The target is an F-box associated domain-containing protein from Caenorhabditis.

Target sequence: MRLDTITLTEQDLIQFLHKWISNEAYHNLETLSIYTEHRINIDLIRQAIEFEEYDPSHPEKRPADYRIDQSYVSSTPITLYLNQDFVEIKRITDGKRAFLALGPFDFDLLVHKD

Starting nanobody, numbered sequentially rather than by an antibody scheme: DVQLVESGGGLVQPGGSLRLSCAASGRTISNDAMGWFRQAPGKAREFVVAISSGGGTIDAVSLEGRFTISRDNAKNTVYLQINSLRPEDTAVYYCASVVGTLYTRAFSEGRVDYWGQGTLVTVSS

Predicted starting complex, target first:
Amino acid sequence: MRLDTITLTEQDLIQFLHKWISNEAYHNLETLSIYTEHRINIDLIRQAIEFEEYDPSHPEKRPADYRIDQSYVSSTPITLYLNQDFVEIKRITDGKRAFLALGPFDFDLLVHKD
Amino acid sequence: DVQLVESGGGLVQPGGSLRLSCAASGRTISNDAMGWFRQAPGKAREFVVAISSGGGTIDAVSLEGRFTISRDNAKNTVYLQINSLRPEDTAVYYCASVVGTLYTRAFSEGRVDYWGQGTLVTVSS
Repeated sequence: MRLDTITLTEQDLIQFLHKWISNEAYHNLETLSIYTEHRINIDLIRQAIEFEEYDPSHPEKRPADYRIDQSYVSSTPITLYLNQDFVEIKRITDGKRAFLALGPFDFDLLVHKD
Repeated sequence: DVQLVESGGGLVQPGGSLRLSCAASGRTISNDAMGWFRQAPGKAREFVVAISSGGGTIDAVSLEGRFTISRDNAKNTVYLQINSLRPEDTAVYYCASVVGTLYTRAFSEGRVDYWGQGTLVTVSS
């Protein structure tokens, strides 16, 4: 899913993340990609969640790549290579993993495919 | 002014390899997301690969991992390594940049800040 022209705040993104982490909503979400027109405060979002950084000394701890079948950069599927751009978050009820990348204009969440 | 200048295009045989370069001037690209697009004759310009300022990459699945992007910030240059060349890879290849973004998934033609002039790759038998 991609949201381009919507004005979102840091608090809107934090609320979204908390609902996914707590398993209150978005149960079938695979990917979410959001582009904002204004700079967002990444640190505020990072401070509001618990996450694990990528550990390059132990690359086996997460998948090397992630396939996206419907992409905003291409009309055909793309492969995204998981790296230090991504932190890992977990849904607290079942331990479902997701990979989150944050930039000043970008918010991307990739729910792990088992 | 900011310029992206591609080089390295030419005529190659099927199964061969080619390395394209994109030299940037007018700004330092180390904080930019960089990418490559291509346009085959009679077709729309399409996404190939992109690299974040942090080194993360994405590529089109249809290209079967044959296209690898890398960056050399010391030379202010981005590269495209193309392996196992096929006739359908014949296209003009364009370097693209998105200023100041960490993340590669921001790439679309409408969000690209700077385009190169393109370099022609021709694959023939």

All structures and binding outcomes described here are computed predictions, not measurements.

The first variant, p.Ser52Arg/p.Gly56Gln/p.Thr57Gly, alters CDR2, where Ser52 hydrogen-bonds to target Asp85, Gly56 grazes target Asn83 and Asp85, and Thr57 pairs its backbone with target Tyr81. Next to the starting design, it is predicted to bind far worse. No reliable pose emerges. Crowding at position 52 or a loosened backbone at 57 could contribute, but the edits cannot be separated.

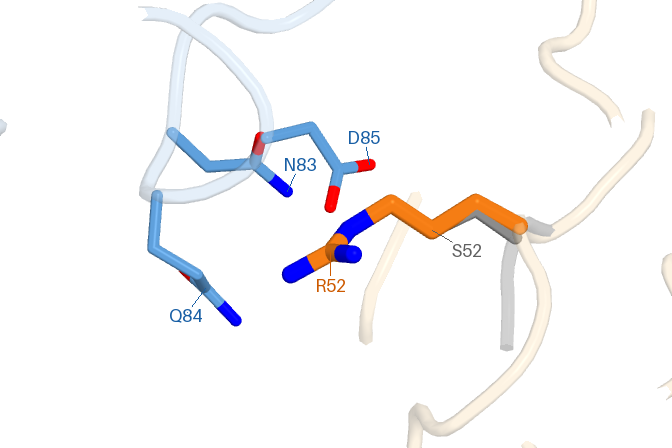
The p.Ser52Arg edit, overlaid on the starting pose near target Asn83, Gln84 and Asp85, with the old side chain gray, the new one orange and target residues blue. Only one of the repeated predictions is pictured each time, with dashes for its possible hydrogen bonds; the text follows the consensus of the predictions, so the two can differ.

In p.Gly54Glu/p.Gly100Leu, CDR2 Gly54 initially makes a backbone hydrogen bond to target Gln84, and CDR3 Gly100 brushes target Pro104. The predicted change in binding is a large decrease, and the binder cannot be placed with confidence. Glutamate may be repelled by nearby target Asp85, and either new side chain may restrict a loop that relies on glycine.

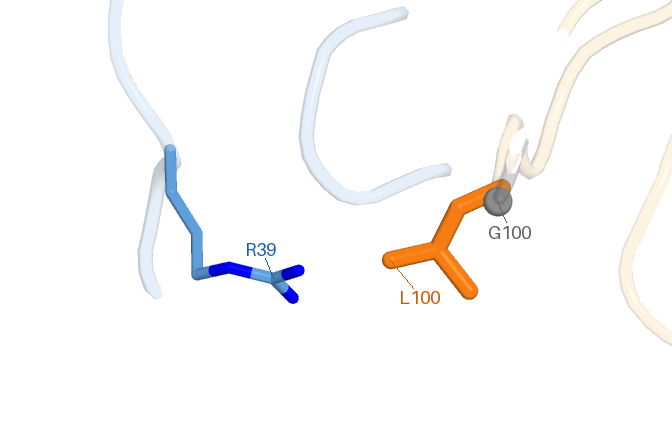
The p.Gly100Leu edit, overlaid on the starting pose, with target Arg39.

Consider p.Thr101Gly/p.Arg105Lys, in CDR3. Thr101 lightly contacts target Asp106, while Arg105 packs against target Tyr72, Leu80 and Asp108 and forms a salt bridge with the last. Relative to the starting design, predicted affinity is raised, and this variant becomes the current lead. Gly101 stays near Asp106, and Lys105 keeps the salt bridge but now rests against target Ser33. Binder Phe107 also reaches target Val73. The smaller residues may let CDR3 settle more comfortably without giving up its charge pairing.

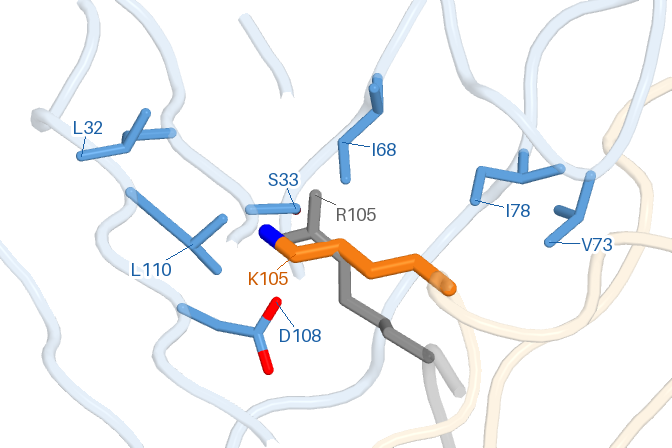
The p.Arg105Lys edit with surrounding target residues, including Ser33, Val73 and Asp108.

Gly54, which now only skims target Gln84 and Asp85, is the site of p.Gly54Ala. Introducing this edit into the current lead lowers its predicted affinity. Ala54 makes a backbone hydrogen bond to Gln84, but binder Leu102, Tyr103 and Phe107 lose their packing against target Gly103, Phe86 and Val73, respectively. A methyl group, with nothing to offer its polar neighbours, may nudge the binder enough to unsettle CDR3.

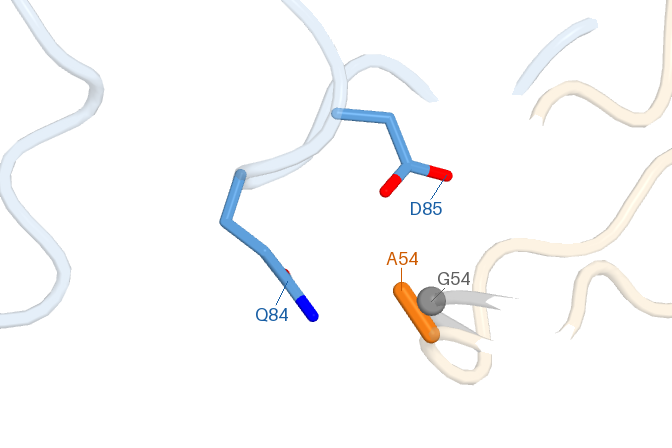
The p.Gly54Ala edit beside target Gln84 and Asp85.

The edit p.Gly56Ile replaces the CDR2 glycine at the edge of target Asn83 and Asp85. Next to the current lead, this variant is predicted to bind far worse, with no dependable pose. A rigid, β-branched hydrocarbon side chain probably suits neither the loop's shape nor this polar, acidic patch.

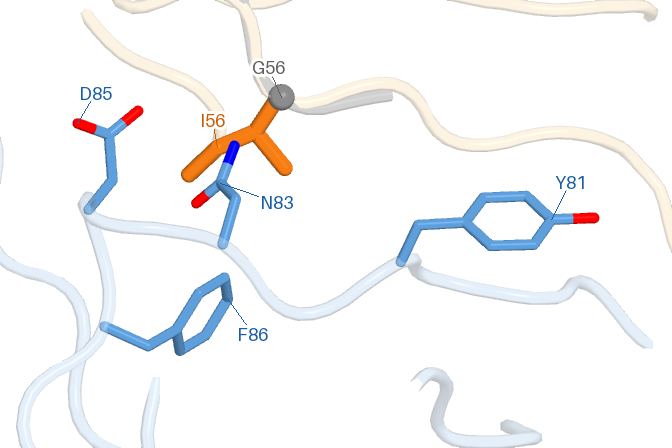
The p.Gly56Ile edit, overlaid on the current lead's pose, with target Tyr81, Asn83, Asp85 and Phe86.

In p.Ile58Val/p.Thr104His, CDR2 Ile58 starts against target Ile78, Thr79 and Leu80, and CDR3 Thr104 just reaches target Val73. The computed change in binding is a decrease. Val58 keeps Ile78 and Leu80 but loses Thr79, and His104 lies against Leu80. Elsewhere, binder Arg111 gains packing and a salt bridge with target Asp4, while binder Phe107 leaves Val73. Thinner packing on the target strand may cost more than the new contacts return, though histidine could also be responsible.

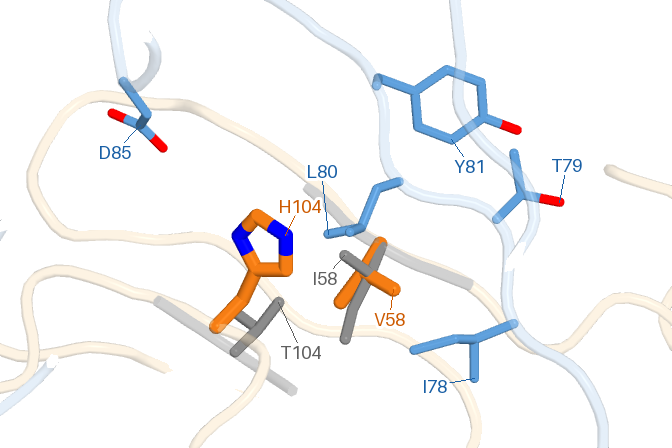
The p.Ile58Val/p.Thr104His edits with target residues including Ile78, Thr79 and Leu80.

Consider p.Asn31Asp/p.Thr104His, which pairs the same replacement of Thr104, near target Val73, with an edit at a CDR1 residue that has no lasting target contact. Relative to the current lead, modelled affinity is lowered. Asp31 also stays off the target, His104 only grazes target Leu80 and Asp108, and binder Arg111 again pairs with target Asp4. Histidine, shared with the previous variant, may fit this pose poorly, although it is never tested alone.

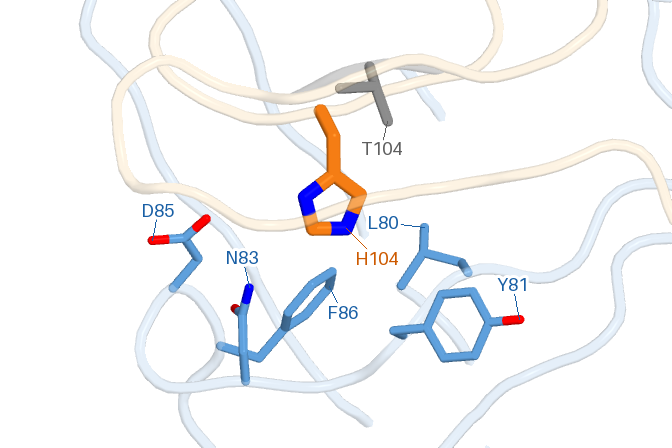
The p.Thr104His edit with target residues including Leu80, Tyr81 and Phe86.

The variant p.Gly56Arg/p.Leu102Gly/p.Thr104His spans CDR2 and CDR3. Beforehand, Gly56 skims target Asn83 and Asp85, Thr104 skims target Val73, and Leu102 packs against target Leu102 and Gly103 while making a backbone hydrogen bond to target Asp106. Introducing these edits raises predicted affinity, and the variant becomes the current lead.

The binder shifts its pose. Arg56 forms salt bridges with target Asp106 and Asp108, hydrogen-bonds to the Asp106 backbone, and lies against target Phe86 and Ala101. His104 packs against target Tyr35, which Gly102 lightly touches. Binder Tyr103 gives up Phe86, and binder Lys105 gives up target Ser33. Unlike isoleucine, arginine can stretch across a nonpolar surface and deliver positive charge to the aspartates, and removing the leucine may make room for it. The gain nevertheless belongs to the combination.

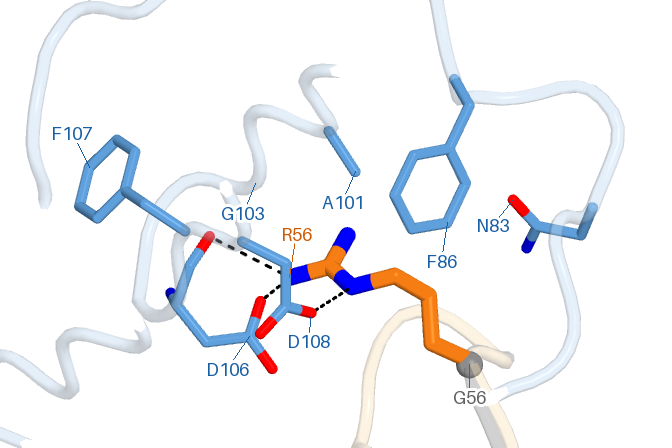
The p.Gly56Arg edit, with the earlier binder overlaid on the new pose, among target residues including Phe86, Ala101, Asp106 and Asp108.

In p.Ser52Gln/p.Gly102Arg, both original residues have only marginal contacts, Ser52 with target Asp106 and Gly102 with target Tyr35. Next to the current lead, the variant is predicted to bind far worse. The pose moves again: Gln52 packs against Tyr35 and hydrogen-bonds to it and to target Tyr72, while Arg102 brushes Tyr35 and target Thr36. Binder Ser53 gains a hydrogen bond to Asp106 and binder Arg56 meets target Asp85, but binder Thr57 loses its backbone pairing with target Tyr81. The longer side chains may lever CDR2 away from that strand.

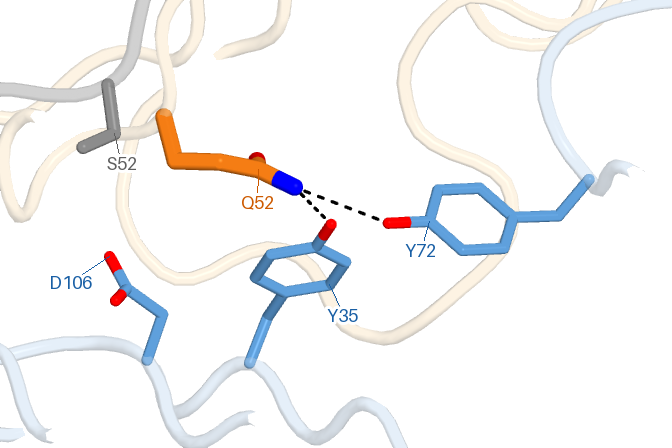
The p.Ser52Gln edit with target Tyr35, Tyr72 and Asp106.

The variant p.Arg56Lys/p.Gly102Leu replaces the arginine that engages target Phe86, Ala101, Asp106 and Asp108, and restores leucine at the glycine beside target Tyr35. The predicted change in binding is a large decrease, and no trustworthy pose is found. Lysine keeps the charge but lacks the flat guanidinium group that can span several partners. Leucine, accommodated in the earlier pose, may also obstruct the present one.

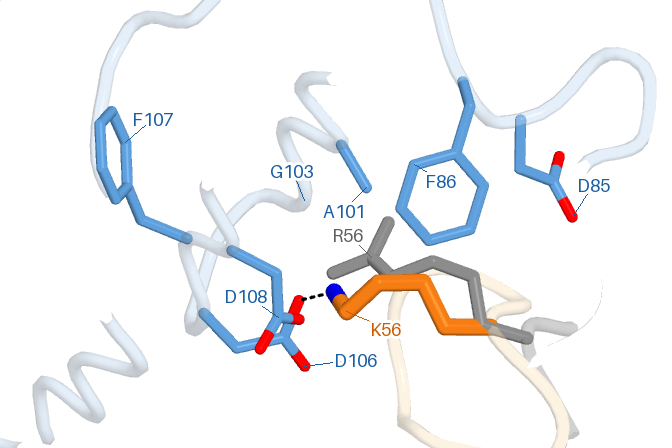
The p.Arg56Lys edit with target residues including Asp85, Phe86, Asp106 and Asp108.

Consider p.Ser52Lys/p.Arg56Gly/p.Asp59Thr, all in CDR2. Ser52 sits at the edge of target Asp106, and Arg56 bridges target Asp106 and Asp108. Asp59 pairs its backbone with target Thr79, and both hydrogen-bonds to and packs against target Tyr81. Relative to the current lead, expected affinity is greatly lowered, and the pose is unresolved. Removing the arginine's salt bridges is a plausible cause, which lysine at 52 apparently cannot offset, but either of the other edits may itself do harm.

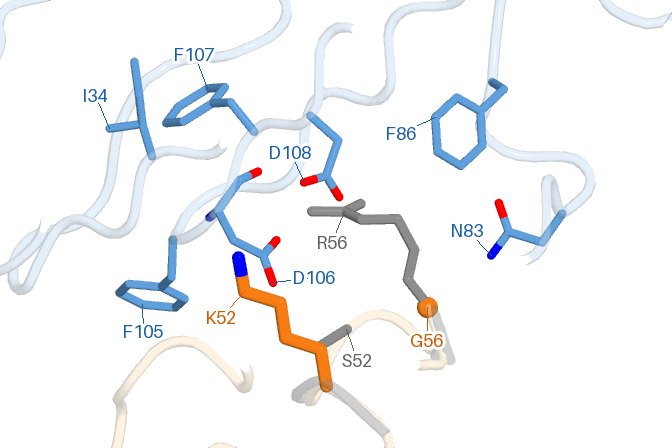
The p.Arg56Gly and p.Ser52Lys edits, overlaid on the current lead's pose, with target residues including Phe86, Asp106 and Asp108.

In p.Gly55Phe/p.Thr57Asp/p.Phe107Asn, CDR2 Gly55 initially grazes target Asn83, Thr57 pairs with the backbone of target Tyr81, and CDR3 Phe107 no longer has a persistent contact. Introducing these edits sharply lowers predicted affinity and leaves no credible pose. Phenylalanine may distort the glycine-rich turn, while aspartate favours strand geometry less than threonine and adds negative charge near an acidic surface.

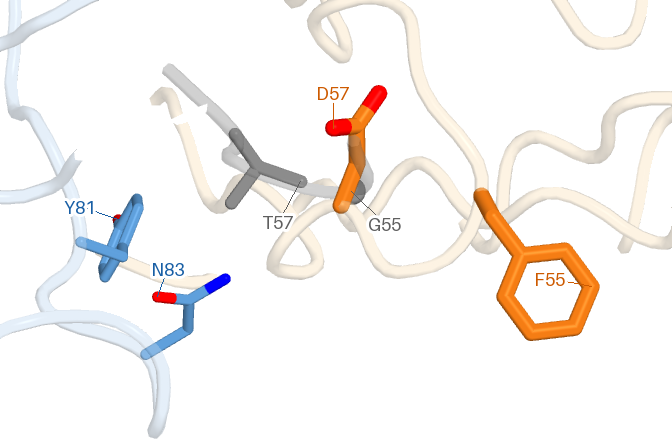
The p.Gly55Phe and p.Thr57Asp edits, overlaid on the current lead's pose, with target Tyr81 and Asn83.

The variant p.Gly101Arg/p.Phe107Trp enlarges CDR3 at Gly101, which skims target Tyr35 and Asp106, and at Phe107, which stays clear of the target. Next to the current lead, it is predicted to bind far worse. With no reliable pose, the cause is uncertain, but position 101 may have too little room for arginine despite the nearby aspartate, or tryptophan may reshape the loop.

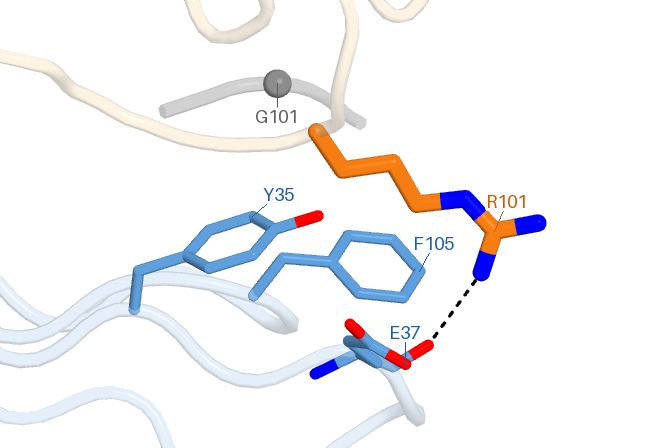
The p.Gly101Arg edit with target Tyr35, Glu37 and Phe105.

In p.Gly55Leu/p.Asp59Asn/p.Gly101Asp, the original Gly55 borders target Asn83, Asp59 bonds to target Thr79 and Tyr81, and Gly101 borders target Tyr35 and Asp106. The computed change in binding is a large decrease, again without a well-defined pose. Both glycines may be needed for tight loop geometry, Asp101 may repel Asp106, and neutral asparagine may be a weaker hydrogen-bond partner for Tyr81.

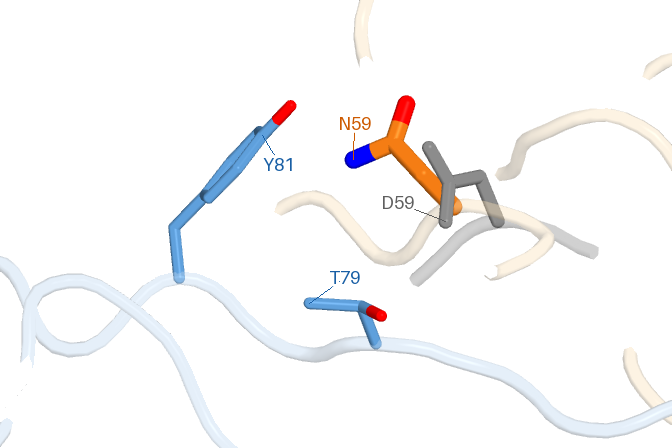
The p.Asp59Asn edit beside target Thr79 and Tyr81.

Consider p.Gly54Ser, at a CDR2 glycine that in this pose only brushes target Asp85. Relative to the current lead, predicted affinity is raised, and the variant takes over as lead. Ser54 hydrogen-bonds to target Asp106. Its hydroxyl probably supplies what alanine could not, a small donor for an acidic neighbour, although alanine was tested in the earlier pose.

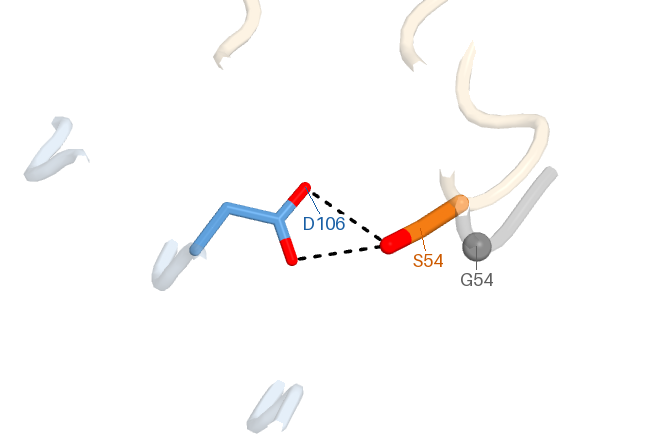
The p.Gly54Ser edit beside target Asp106.

The variant p.Ser54Arg/p.Gly102Ala replaces that serine, bonded to target Asp106, and the glycine next to target Tyr35. Introducing these edits greatly lowers predicted affinity. Arg54 forms a salt bridge with target Asp85, and Ala102 packs against Tyr35. Binder Phe47 and Ile58 reach target Val73, and binder His104 meets Asp106. However, the serine's hydrogen bond is gone, as is one from the backbone of binder Gly100 to Tyr35. The added contacts apparently fail to make up for these bonds.

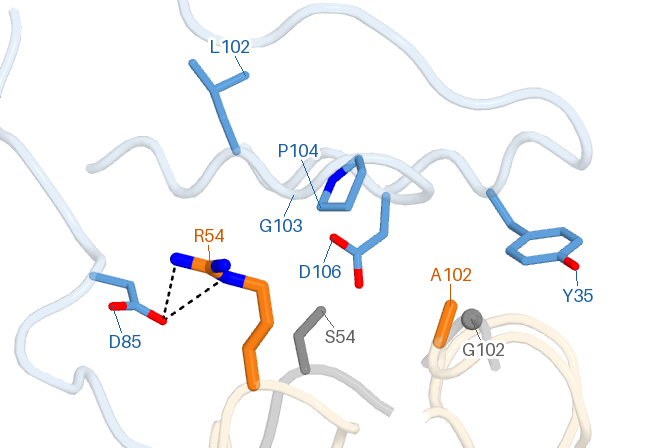
The p.Ser54Arg/p.Gly102Ala edits with target residues including Tyr35, Asp85 and Asp106.

The edit p.Asp32Asn removes a charge from a CDR1 residue with no sustained target contact. Next to the current lead, the variant is predicted to bind about equally well, and it is not carried forward. Asn32 likewise stays off the target, which probably explains why the edit matters little.

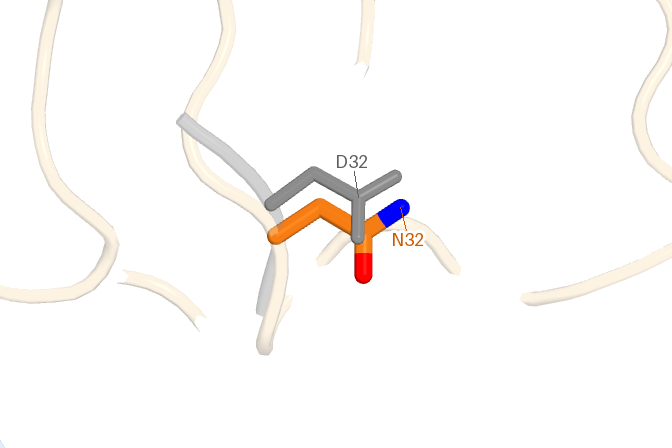
The p.Asp32Asn edit, with no target residue close enough to be drawn.

In p.Gly100Asp/p.Tyr103Phe/p.Arg111Ser, all in CDR3, Gly100 starts with a backbone hydrogen bond to target Tyr35, Tyr103 packs against target Leu80 and Asp108, and Arg111 lies near the similarly charged target Arg2. The predicted change in binding is a decrease. Asp100 keeps the hydrogen bond and adds packing on Tyr35, Ser111 makes no lasting contact, and binder Arg56 gains packing against Asp108. Phe103 keeps Leu80 but loses Asp108. That loss, or the more negative loop, may outweigh the relief of repulsion from Arg2.

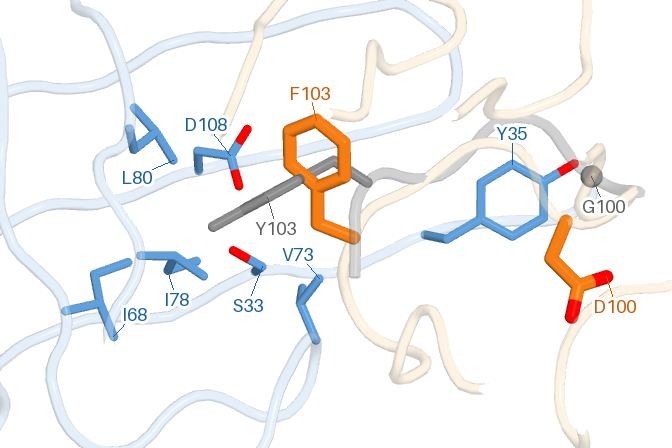
The p.Tyr103Phe and p.Gly100Asp edits with target residues including Tyr35, Leu80 and Asp108.

The best design overall carries p.Gly54Ser/p.Gly56Arg/p.Thr101Gly/p.Leu102Gly/p.Thr104His/p.Arg105Lys. It is predicted to bind far better than the starting nanobody, with a confidently modelled interface.

Final sequence: DVQLVESGGGLVQPGGSLRLSCAASGRTISNDAMGWFRQAPGKAREFVVAISSSGRTIDAVSLEGRFTISRDNAKNTVYLQINSLRPEDTAVYYCASVVGGGYHKAFSEGRVDYWGQGTLVTVSS

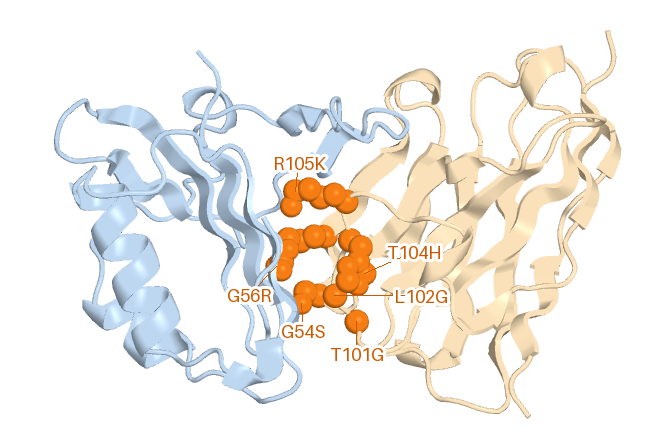
The whole final complex, with the target pale blue, the binder pale orange and the side chains that differ from the start as orange spheres.

The predictions favor a binder that pairs with the target's backbone from Pro77 to Tyr81 while answering the nearby acidic patch. Binder Thr57, Asp59 and framework Val61 make the backbone hydrogen bonds, with Asp59 also bonding to and packing against Tyr81. Nonpolar side chains at binder Phe47, Ile58 and Val61 cover the stretch around target Ile78 and Leu80. At the acidic patch, the preferred residues are arginine at binder position 56, which lies against target Phe86 and Ala101 and forms salt bridges with target Asp85, Asp106 and Asp108, and a small hydroxyl at 54 for Asp106. In CDR3, the models favor glycines at 100 to 102, with the Gly100 backbone bonded to target Tyr35, and tyrosine at 103 against target Leu80 and Asp108. Binder His104 and Lys105 are retained without being individually established.

The predictions argue against a branched hydrophobe at binder position 56. They also discourage long side chains at 52 and 54, bulk at 55 or 100 to 102, changes at 57 to 59, and added negative charge facing the target's aspartates, although this evidence comes from combined edits. Extra contacts are not enough to improve predicted binding, particularly when they come at the expense of backbone hydrogen bonds to the target.